# Side-chain changes in a minibinder against a fungal glutathione S-transferase

The target was fungal mitochondrial glutathione S-transferase 3, represented by this sequence: MAPIVISRDYGFVFATATASTIINTWHGMKVTSARQKAGIPYPNPYATAEQADKDINKYVFNCWQRAHQNYLENYPAFLALLFISGARYPLYAAGAGAIWLAGRIAYAIGYANPQGKEGKGRMKGAFQYVGLFGLLGLSGKTCWDLLA

The starting design was a 79-residue minibinder: SSLEAMFNFLSKLIYVVFVQGNDEDDDDVIEKALDVVAEFLKYLIESKLDGDGDEVTVKFVVDDDDDTETVVITIKKKN

Folding the sequences together gives this model.
Amino acid sequence: MAPIVISRDYGFVFATATASTIINTWHGMKVTSARQKAGIPYPNPYATAEQADKDINKYVFNCWQRAHQNYLENYPAFLALLFISGARYPLYAAGAGAIWLAGRIAYAIGYANPQGKEGKGRMKGAFQYVGLFGLLGLSGKTCWDLLA
Amino acid sequence: SSLEAMFNFLSKLIYVVFVQGNDEDDDDVIEKALDVVAEFLKYLIESKLDGDGDEVTVKFVVDDDDDTETVVITIKKKN
């Protein structure tokens, strides 16, 4: 079996991973800004449901915090699939990862829409699953190519 | 060049989320972020198709029924 050669195209996998760290930092800064506007002191990660029902700023803070937590919950899977799929399909992996990131941006912004209820606006980012399932398929194909 | 494409993607993404995101409507920010990603995708697909002139159009389509967006990739043969 021939060794895996890291192509110059793998730089785009690194660029997508770098973009993902930038998007994580962005989530954290949106949470900090929303916390300041909501007046929720550290170390409380959320306003209570009763507080959020009575104060739009506290609702929006909860939305940004929950969106950031959801990003981090899905982030290890994203990184694993990105690098596995990128080992053999770097351009497809970078592209699918970029779709996922765009979906995460839309998810967070949609979630925190002050006109929304129960975070329904997060569905604007549902297309992230095109990226995620693309990465999953490419990762499975990569496994097949190496083991077959 | 590949280096220019990477710098373009990262710098535009930073600008959209950190600068424009403070001053613009939420839907406009999402659209601009999607435009940055579409431009990146266009470059990646074109680099795979070689330089003989196939054109690639990448666009995101909003589903009117549930306010969701979809990626549509169109590859057109060179005239």

All structures and binding outcomes described here were computed, and none was measured.

The site was a largely hydrophobic surface formed by target helices. The binder's first helix lay along target residues from Phe12 to Met29. Its second helix ran across target residues from Leu91 to Ile109, also reaching Phe12, Lys124 and Phe127, while its strands lay near target Phe127. Every mutation below was in the binder, and each design was made from, and compared with, the best design so far.

## 1. Leu10Val/Phe18Asp

In the first helix, binder Leu10 rested on target Ala19, and binder Phe18 covered target Ile22, Thr25, Trp26 and Met29. With Leu10Val/Phe18Asp in place, the binder was predicted to bind far worse, and the pair was dropped. The variant could not be placed reliably on the target. Burying a carboxylate against a nonpolar patch is costly, making Asp18 the likelier culprit, although the mutations were not separated.

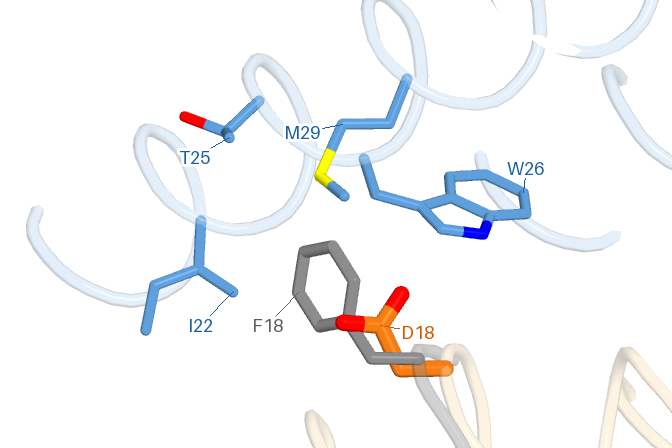
Phe18Asp laid onto the earlier design's pose, with the old side chain gray, the new one orange, and target Ile22, Thr25, Trp26 and Met29 blue. Here and below, any dashes link polar atoms that lie close in one sampled model; only those that persist from model to model count as bonds in the text.

## 2. Ile30Phe/Val37Asp

In the second helix, binder Ile30 touched target Ala106 and Ile109, and binder Val37 touched target Ala98 and Ala102. The predicted effect of Ile30Phe/Val37Asp was weaker binding, so the starting design stayed. No dependable binding geometry emerged. Alanine side chains offer a charge no partner, and the phenyl ring may also have been too bulky.

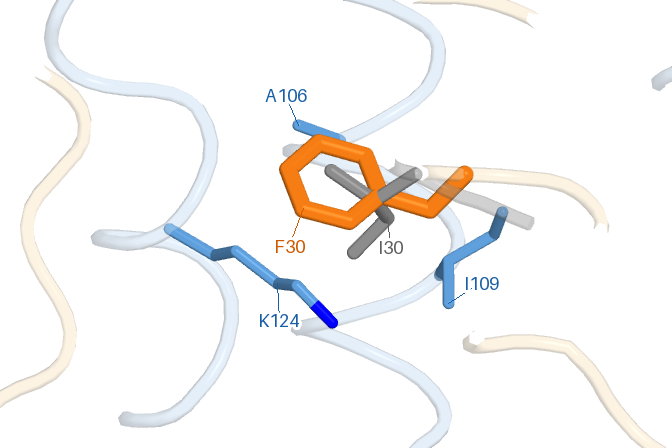
Ile30Phe beside target Ala106, Ile109 and Lys124.

## 3. Phe40Met

Binder Phe40, in the second helix, lay against target Phe12 and Ala98. Phe40Met appeared to compromise modelled binding severely and was rejected. The binder's position became uncertain. Methionine is hydrophobic too, so this single mutation suggested that the site needed the flat, rigid surface of a ring.

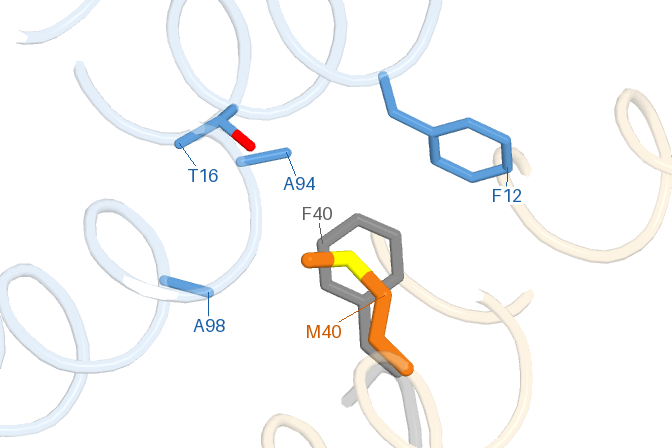
Phe40Met with target Phe12, Thr16, Ala94 and Ala98.

## 4. Val17Tyr/Gly21Asp

Binder Val17, in the first helix, contacted target Ile23, Trp26 and Ile105, and its backbone hydrogen-bonded to that tryptophan. A turn later, binder Gly21 grazed target Lys30. With Val17Tyr/Gly21Asp in place, the binder was expected to bind far worse, and neither mutation was kept. The complex was too uncertain to interpret. Tyrosine may have overfilled the space beside target Trp26, but the aspartate could have contributed.

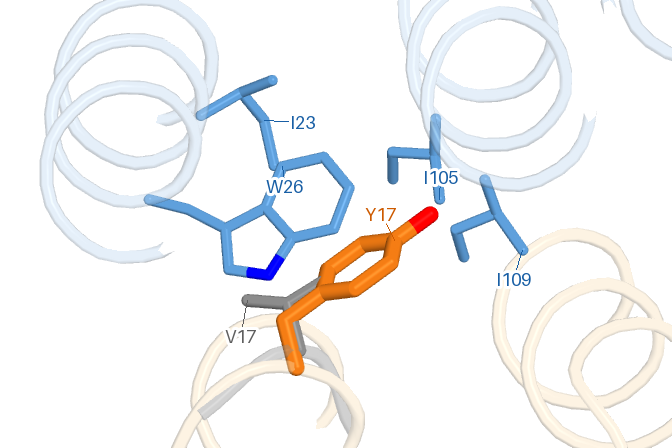
Val17Tyr laid onto the earlier design's pose, among target Ile23, Trp26, Ile105 and Ile109.

## 5. Val17Leu/Asp52Ser

Binder Val17 still sat among target Ile23, Trp26 and Ile105, whereas binder Asp52, in a loop, had no consistent target partner. The computed effect of Val17Leu/Asp52Ser was stronger binding, making this the best design so far.

Binder Leu17 kept the backbone hydrogen bond and touched target Trp26 and Ile105. Elsewhere, binder Lys48 reached target Tyr92, and binder Phe60 reached target Ala102. Leucine reaches further than valine and suits a helix better, which plausibly helped, though a contribution from the loop could not be excluded.

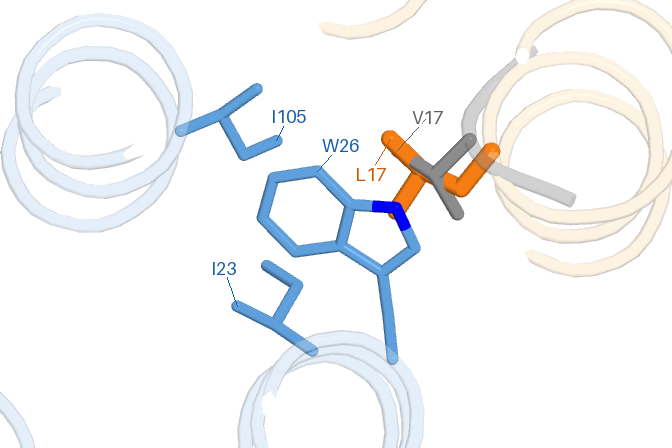
Val17Leu with target Ile23, Trp26 and Ile105.

## 6. Phe18Val/Gly21Ser

Binder Phe18 now lay on target Thr25, Trp26 and Met29, and binder Gly21 only brushed target Lys30. Phe18Val/Gly21Ser appeared to boost predicted binding, and both mutations were carried forward.

Binder Val18 retained only target Met29, while binder Ser21 hydrogen-bonded to target Trp26. Binder Leu17 gained contact with target Ile23, and binder Asp27 lost its salt bridge to target Lys124. Either the new hydrogen bond or a better seating of the helix without the ring could have explained the gain.

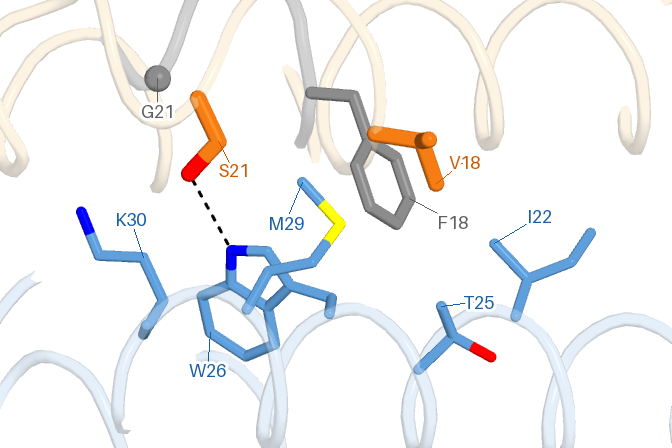
Phe18Val/Gly21Ser facing target Ile22, Thr25, Trp26, Met29 and Lys30.

## 7. Leu41Phe

Binder Leu41, in the second helix, nestled against target Gly95 and Ile99. With Leu41Phe in place, the binder was predicted to bind worse, so leucine stayed. The ring touched the same residues, leaving the loss unexplained by contacts. Glycine lets helices approach closely, and a bulkier partner may have hindered that approach.

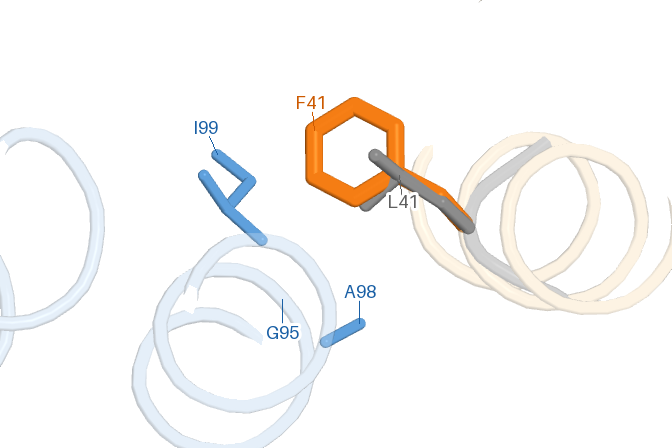
Leu41Phe opposite target Gly95, Ala98 and Ile99.

## 8. Asp67Gly

Binder Asp67, on the second strand, made only glancing contact with target Lys120, Gly121, Met123 and Lys124. The expected effect of Asp67Gly was neither stronger nor weaker binding, and it was not adopted. Glycine had no lasting target contact, and binder Leu17 lost touch with target Ile23. The aspartate side chain apparently contributed little in this design.

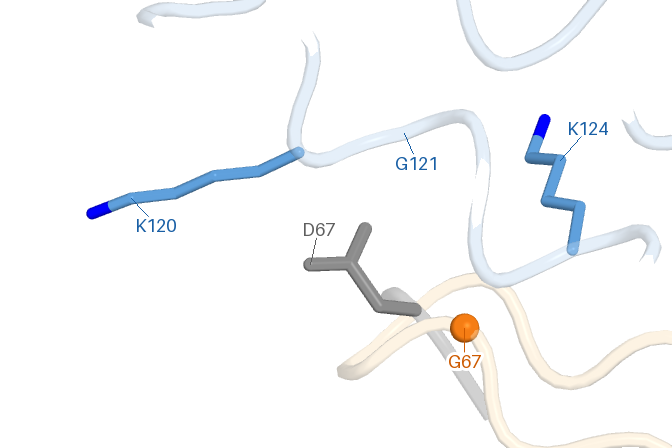
Asp67Gly near target Lys120, Gly121 and Lys124.

## 9. Leu17Phe

Binder Leu17 fitted against target Ile23 and Trp26. Leu17Phe appeared to compromise computed binding and was set aside.

The ring met target Trp26 and Ile105, but binder Ser21 lost its hydrogen bond, binder Val18 left target Met29, and binder Phe40 left target Ala98. An aromatic side chain here probably displaced its neighbours, a reading that also fitted the tyrosine in design 4.

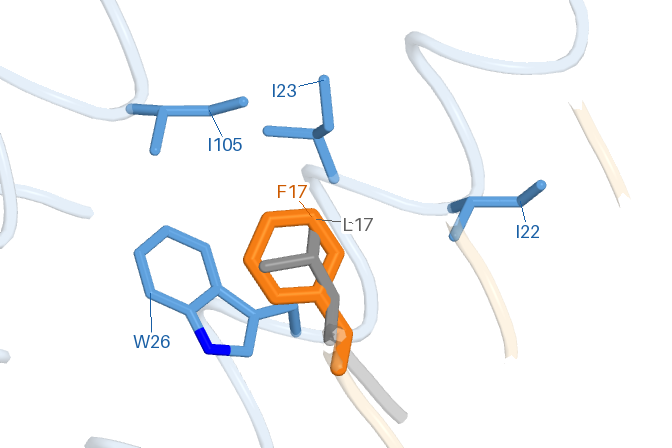
Leu17Phe among target Ile22, Ile23, Trp26 and Ile105.

## 10. Leu10Val/Val29Trp

Binder Leu10 contacted target Thr18 and Ala19, while binder Val29, in the second helix, scarcely reached target Ile109. With Leu10Val/Val29Trp in place, modelled binding was worse, and the pair was discarded.

Binder Val10 only skimmed the target. Binder Trp29 engaged target Trp26 and Ile109, and binder Ser21 gained a backbone hydrogen bond with target Lys30. However, binder Asp26 lost its salt bridge to that lysine, and binder Ile30 and Ala33 lost target Ala106 and Ile105, respectively. Valine may have been too short, tryptophan too large, or both.

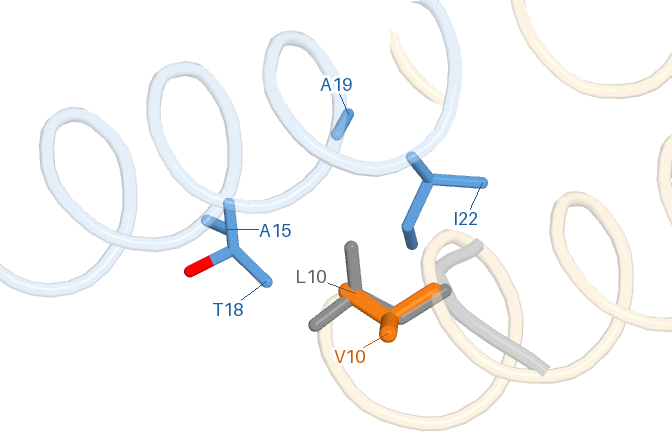
Leu10Val with target Ala15, Thr18, Ala19 and Ile22.

## 11. Tyr43Phe/Val62Arg

Binder Tyr43, in the second helix, touched target Phe12, and binder Val62, on the first strand, touched target Lys124. Tyr43Phe/Val62Arg had little effect on predicted binding and was not retained.

Binder Phe43 kept the aromatic contact, suggesting that the hydroxyl was dispensable. Binder Arg62 put a positive charge near target Lys124, perhaps offset by a new salt bridge between that lysine and binder Asp67. Nonpolar contacts were both gained and lost elsewhere.

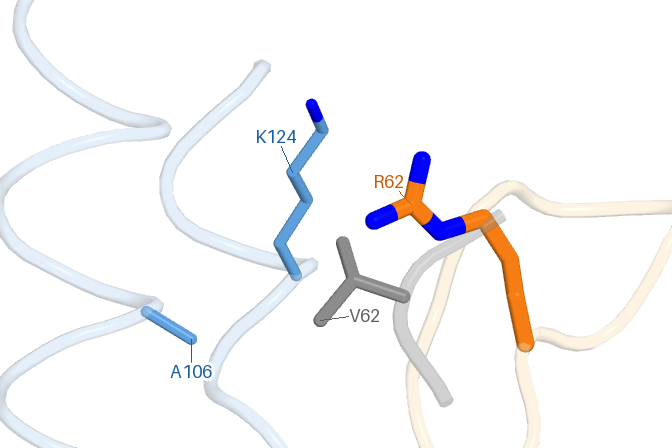
Val62Arg near target Ala106 and Lys124.

## 12. Leu17Ile/Phe60Val

Binder Leu17 lay against target Ile23 and Trp26, while binder Phe60 reached from the first strand to target Ile99, Ala102 and Phe127. Leu17Ile/Phe60Val appeared to weaken predicted binding greatly and was rejected.

Binder Ile17 remained well engaged with target Ile22, Ile23, Trp26 and Ile105, but binder Val60 made no sustained target contact. Losing the ring was the more obvious explanation. Still, contacts shifted along both helices, and the β-branched isoleucine may have shared the blame.

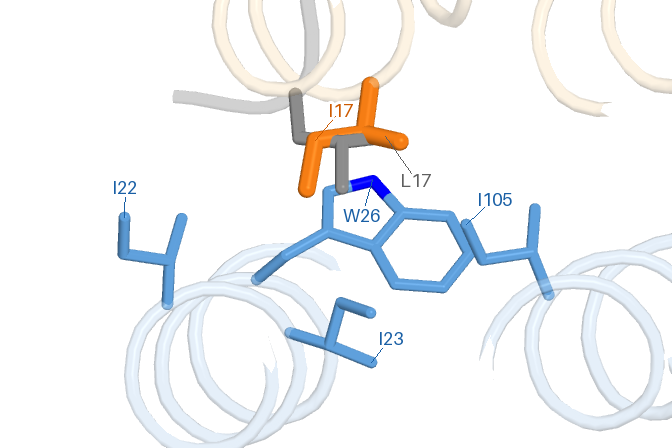
Leu17Ile among target Ile22, Ile23, Trp26 and Ile105.

## 13. Ser2Ala/Lys48Ala

Binder Ser2, early in the first helix, touched target Phe12, and binder Lys48, late in the second, lay on target Leu91 and Tyr92. With Ser2Ala/Lys48Ala in place, the binder was expected to bind about the same, so the best design so far stood.

Binder Ala2 kept its contact, while binder Ala48 hardly reached the target. Binder Ser47 settled on target Leu91, possibly compensating, although binder Phe40 lost target Ala98.

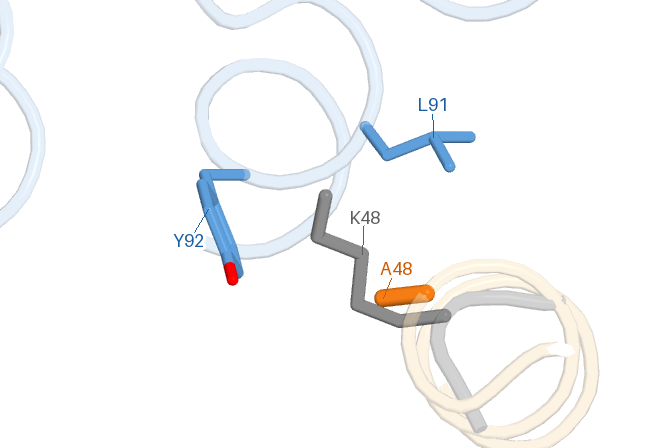
Lys48Ala beside target Leu91 and Tyr92.

## 14. Ile30Leu/Ser47Arg

Toward opposite ends of the second helix, binder Ile30 contacted target Ala106 and Ile109, and binder Ser47 grazed target Leu91. The modelled effect of Ile30Leu/Ser47Arg was stronger binding, and this became the best design so far.

Binder Leu30 kept the old contacts and added target Ile105 and Lys124. Binder Arg47 formed a salt bridge with target Asp9 and lay along target Phe12 and Leu91. The strands traded some nonpolar contacts for others, and binder Glu69 gained a main-chain hydrogen bond with target Lys124. Broader hydrophobic coverage and charge pairing were both plausible contributors, but neither mutation was tested alone.

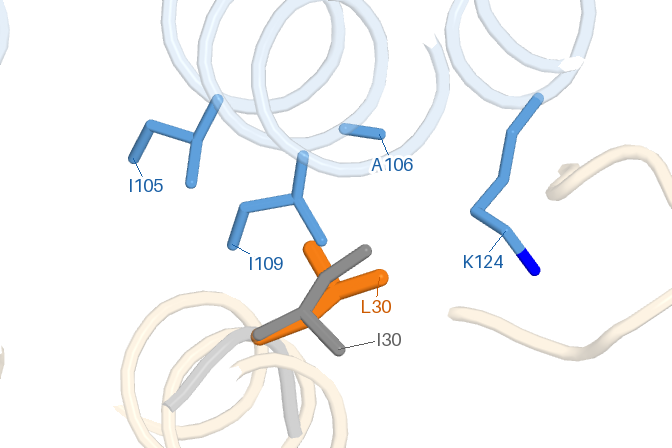
Ile30Leu with target Ile105, Ala106, Ile109 and Lys124.

## 15. Lys48Gln/Glu69Gln

Binder Lys48 rested on target Leu91 and Tyr92. Binder Glu69, on the second strand, touched target Lys124 and Phe127 besides making its main-chain bond. Lys48Gln/Glu69Gln appeared neutral for computed binding and was not carried forward.

Binder Gln48 kept the same partners, while binder Gln69 touched target Met123 and Lys124 and hydrogen-bonded to the methionine's backbone. Neither original charge seemed essential.

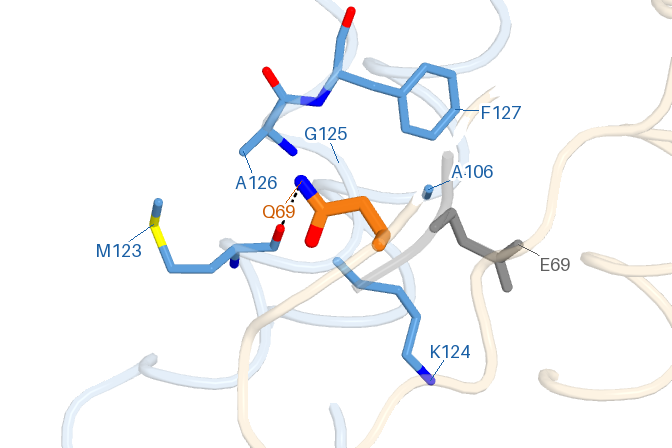
Glu69Gln near target Ala106 and the stretch from Met123 to Phe127.

## 16. Ser21Gly/Phe40Tyr

Binder Ser21 hydrogen-bonded to target Trp26, and binder Phe40 contacted target Phe12 and Ala98. With Ser21Gly/Phe40Tyr in place, predicted binding was about the same, and the pair was not kept.

Glycine gave up the serine's bond. Binder Tyr40 preserved the ring contacts and added hydrogen bonds to target Thr16 and the backbone of target Phe12. The changes may have cancelled, or each may have mattered little. Either way, the result fitted a preference for a ring at binder position 40.

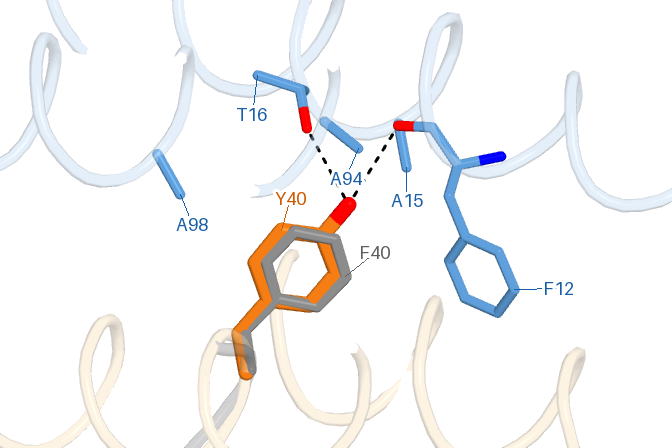
Phe40Tyr with target Phe12, Ala15, Thr16, Ala94 and Ala98.

## 17. Glu69Val

Binder Glu69 lay against target Lys124 and Phe127, its backbone bonded to that of the lysine. The predicted effect of Glu69Val was stronger binding, and the mutation was kept.

Valine touched the same residues. Binder Asp67 took over the main-chain bond and met target Gly121, while binder Asp64 formed a salt bridge with target Lys124. Binder Thr68 and Leu13 lost some contact. Because glutamine had brought no gain in design 15, removing the charge was probably not enough. Valine's nonpolar surface and preference for strands likely mattered.

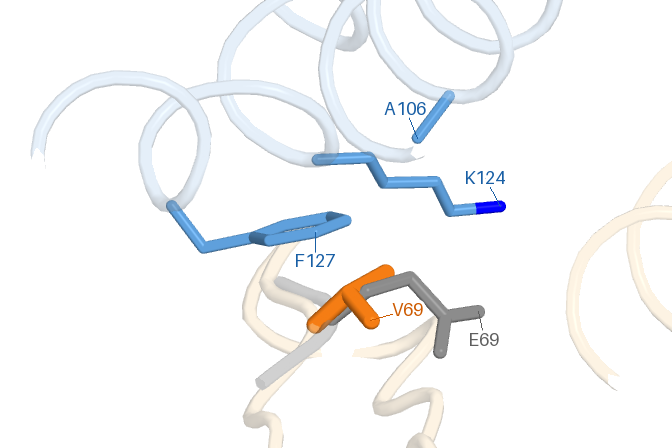
Glu69Val beside target Ala106, Lys124 and Phe127.

## The best design overall

Design 17 ranked highest and was predicted to bind far better than the start, with a confidently modelled interface. It carried Val17Leu/Phe18Val/Gly21Ser/Ile30Leu/Ser47Arg/Asp52Ser/Glu69Val.

Its sequence was: SSLEAMFNFLSKLIYVLVVQSNDEDDDDVLEKALDVVAEFLKYLIERKLDGSGDEVTVKFVVDDDDDTVTVVITIKKKN

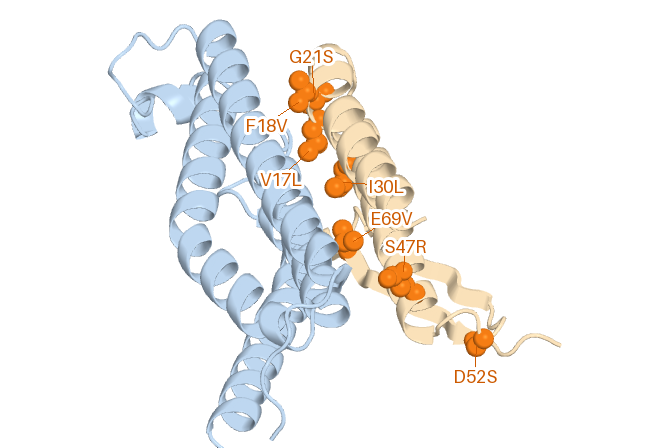
The whole final complex, with the target pale blue, the binder pale orange and the side chains that differ from the start as orange spheres.

## What this target wants from a binder

The predictions favored a hydrophobic interface with carefully sized side chains. Single mutations gave the clearest evidence. Binder position 40 needed a ring against target Phe12 and Ala98. Leucine outranked phenylalanine both at binder position 17, beside target Ile23 and Trp26, and at position 41, opposite target Gly95. Valine outranked glutamate at binder position 69, against target Phe127.

Paired mutations gave more tentative support to binder Leu10, Leu30 and Phe60, and to binder Val18 together with Ser21. Charges suited the rim, where binder Asp26, Arg47 and Asp64 paired with target Lys30, Asp9 and Lys124, respectively. Binder positions 2, 43, 48, 62 and 67 tolerated the substitutions tried.

The predictions disfavored designs that put aspartate against nonpolar patches at binder positions 18 or 37, shortened the side chains at 10 or 60, removed the ring at 40, or introduced one at 17 or 41, and possibly at 29 or 30.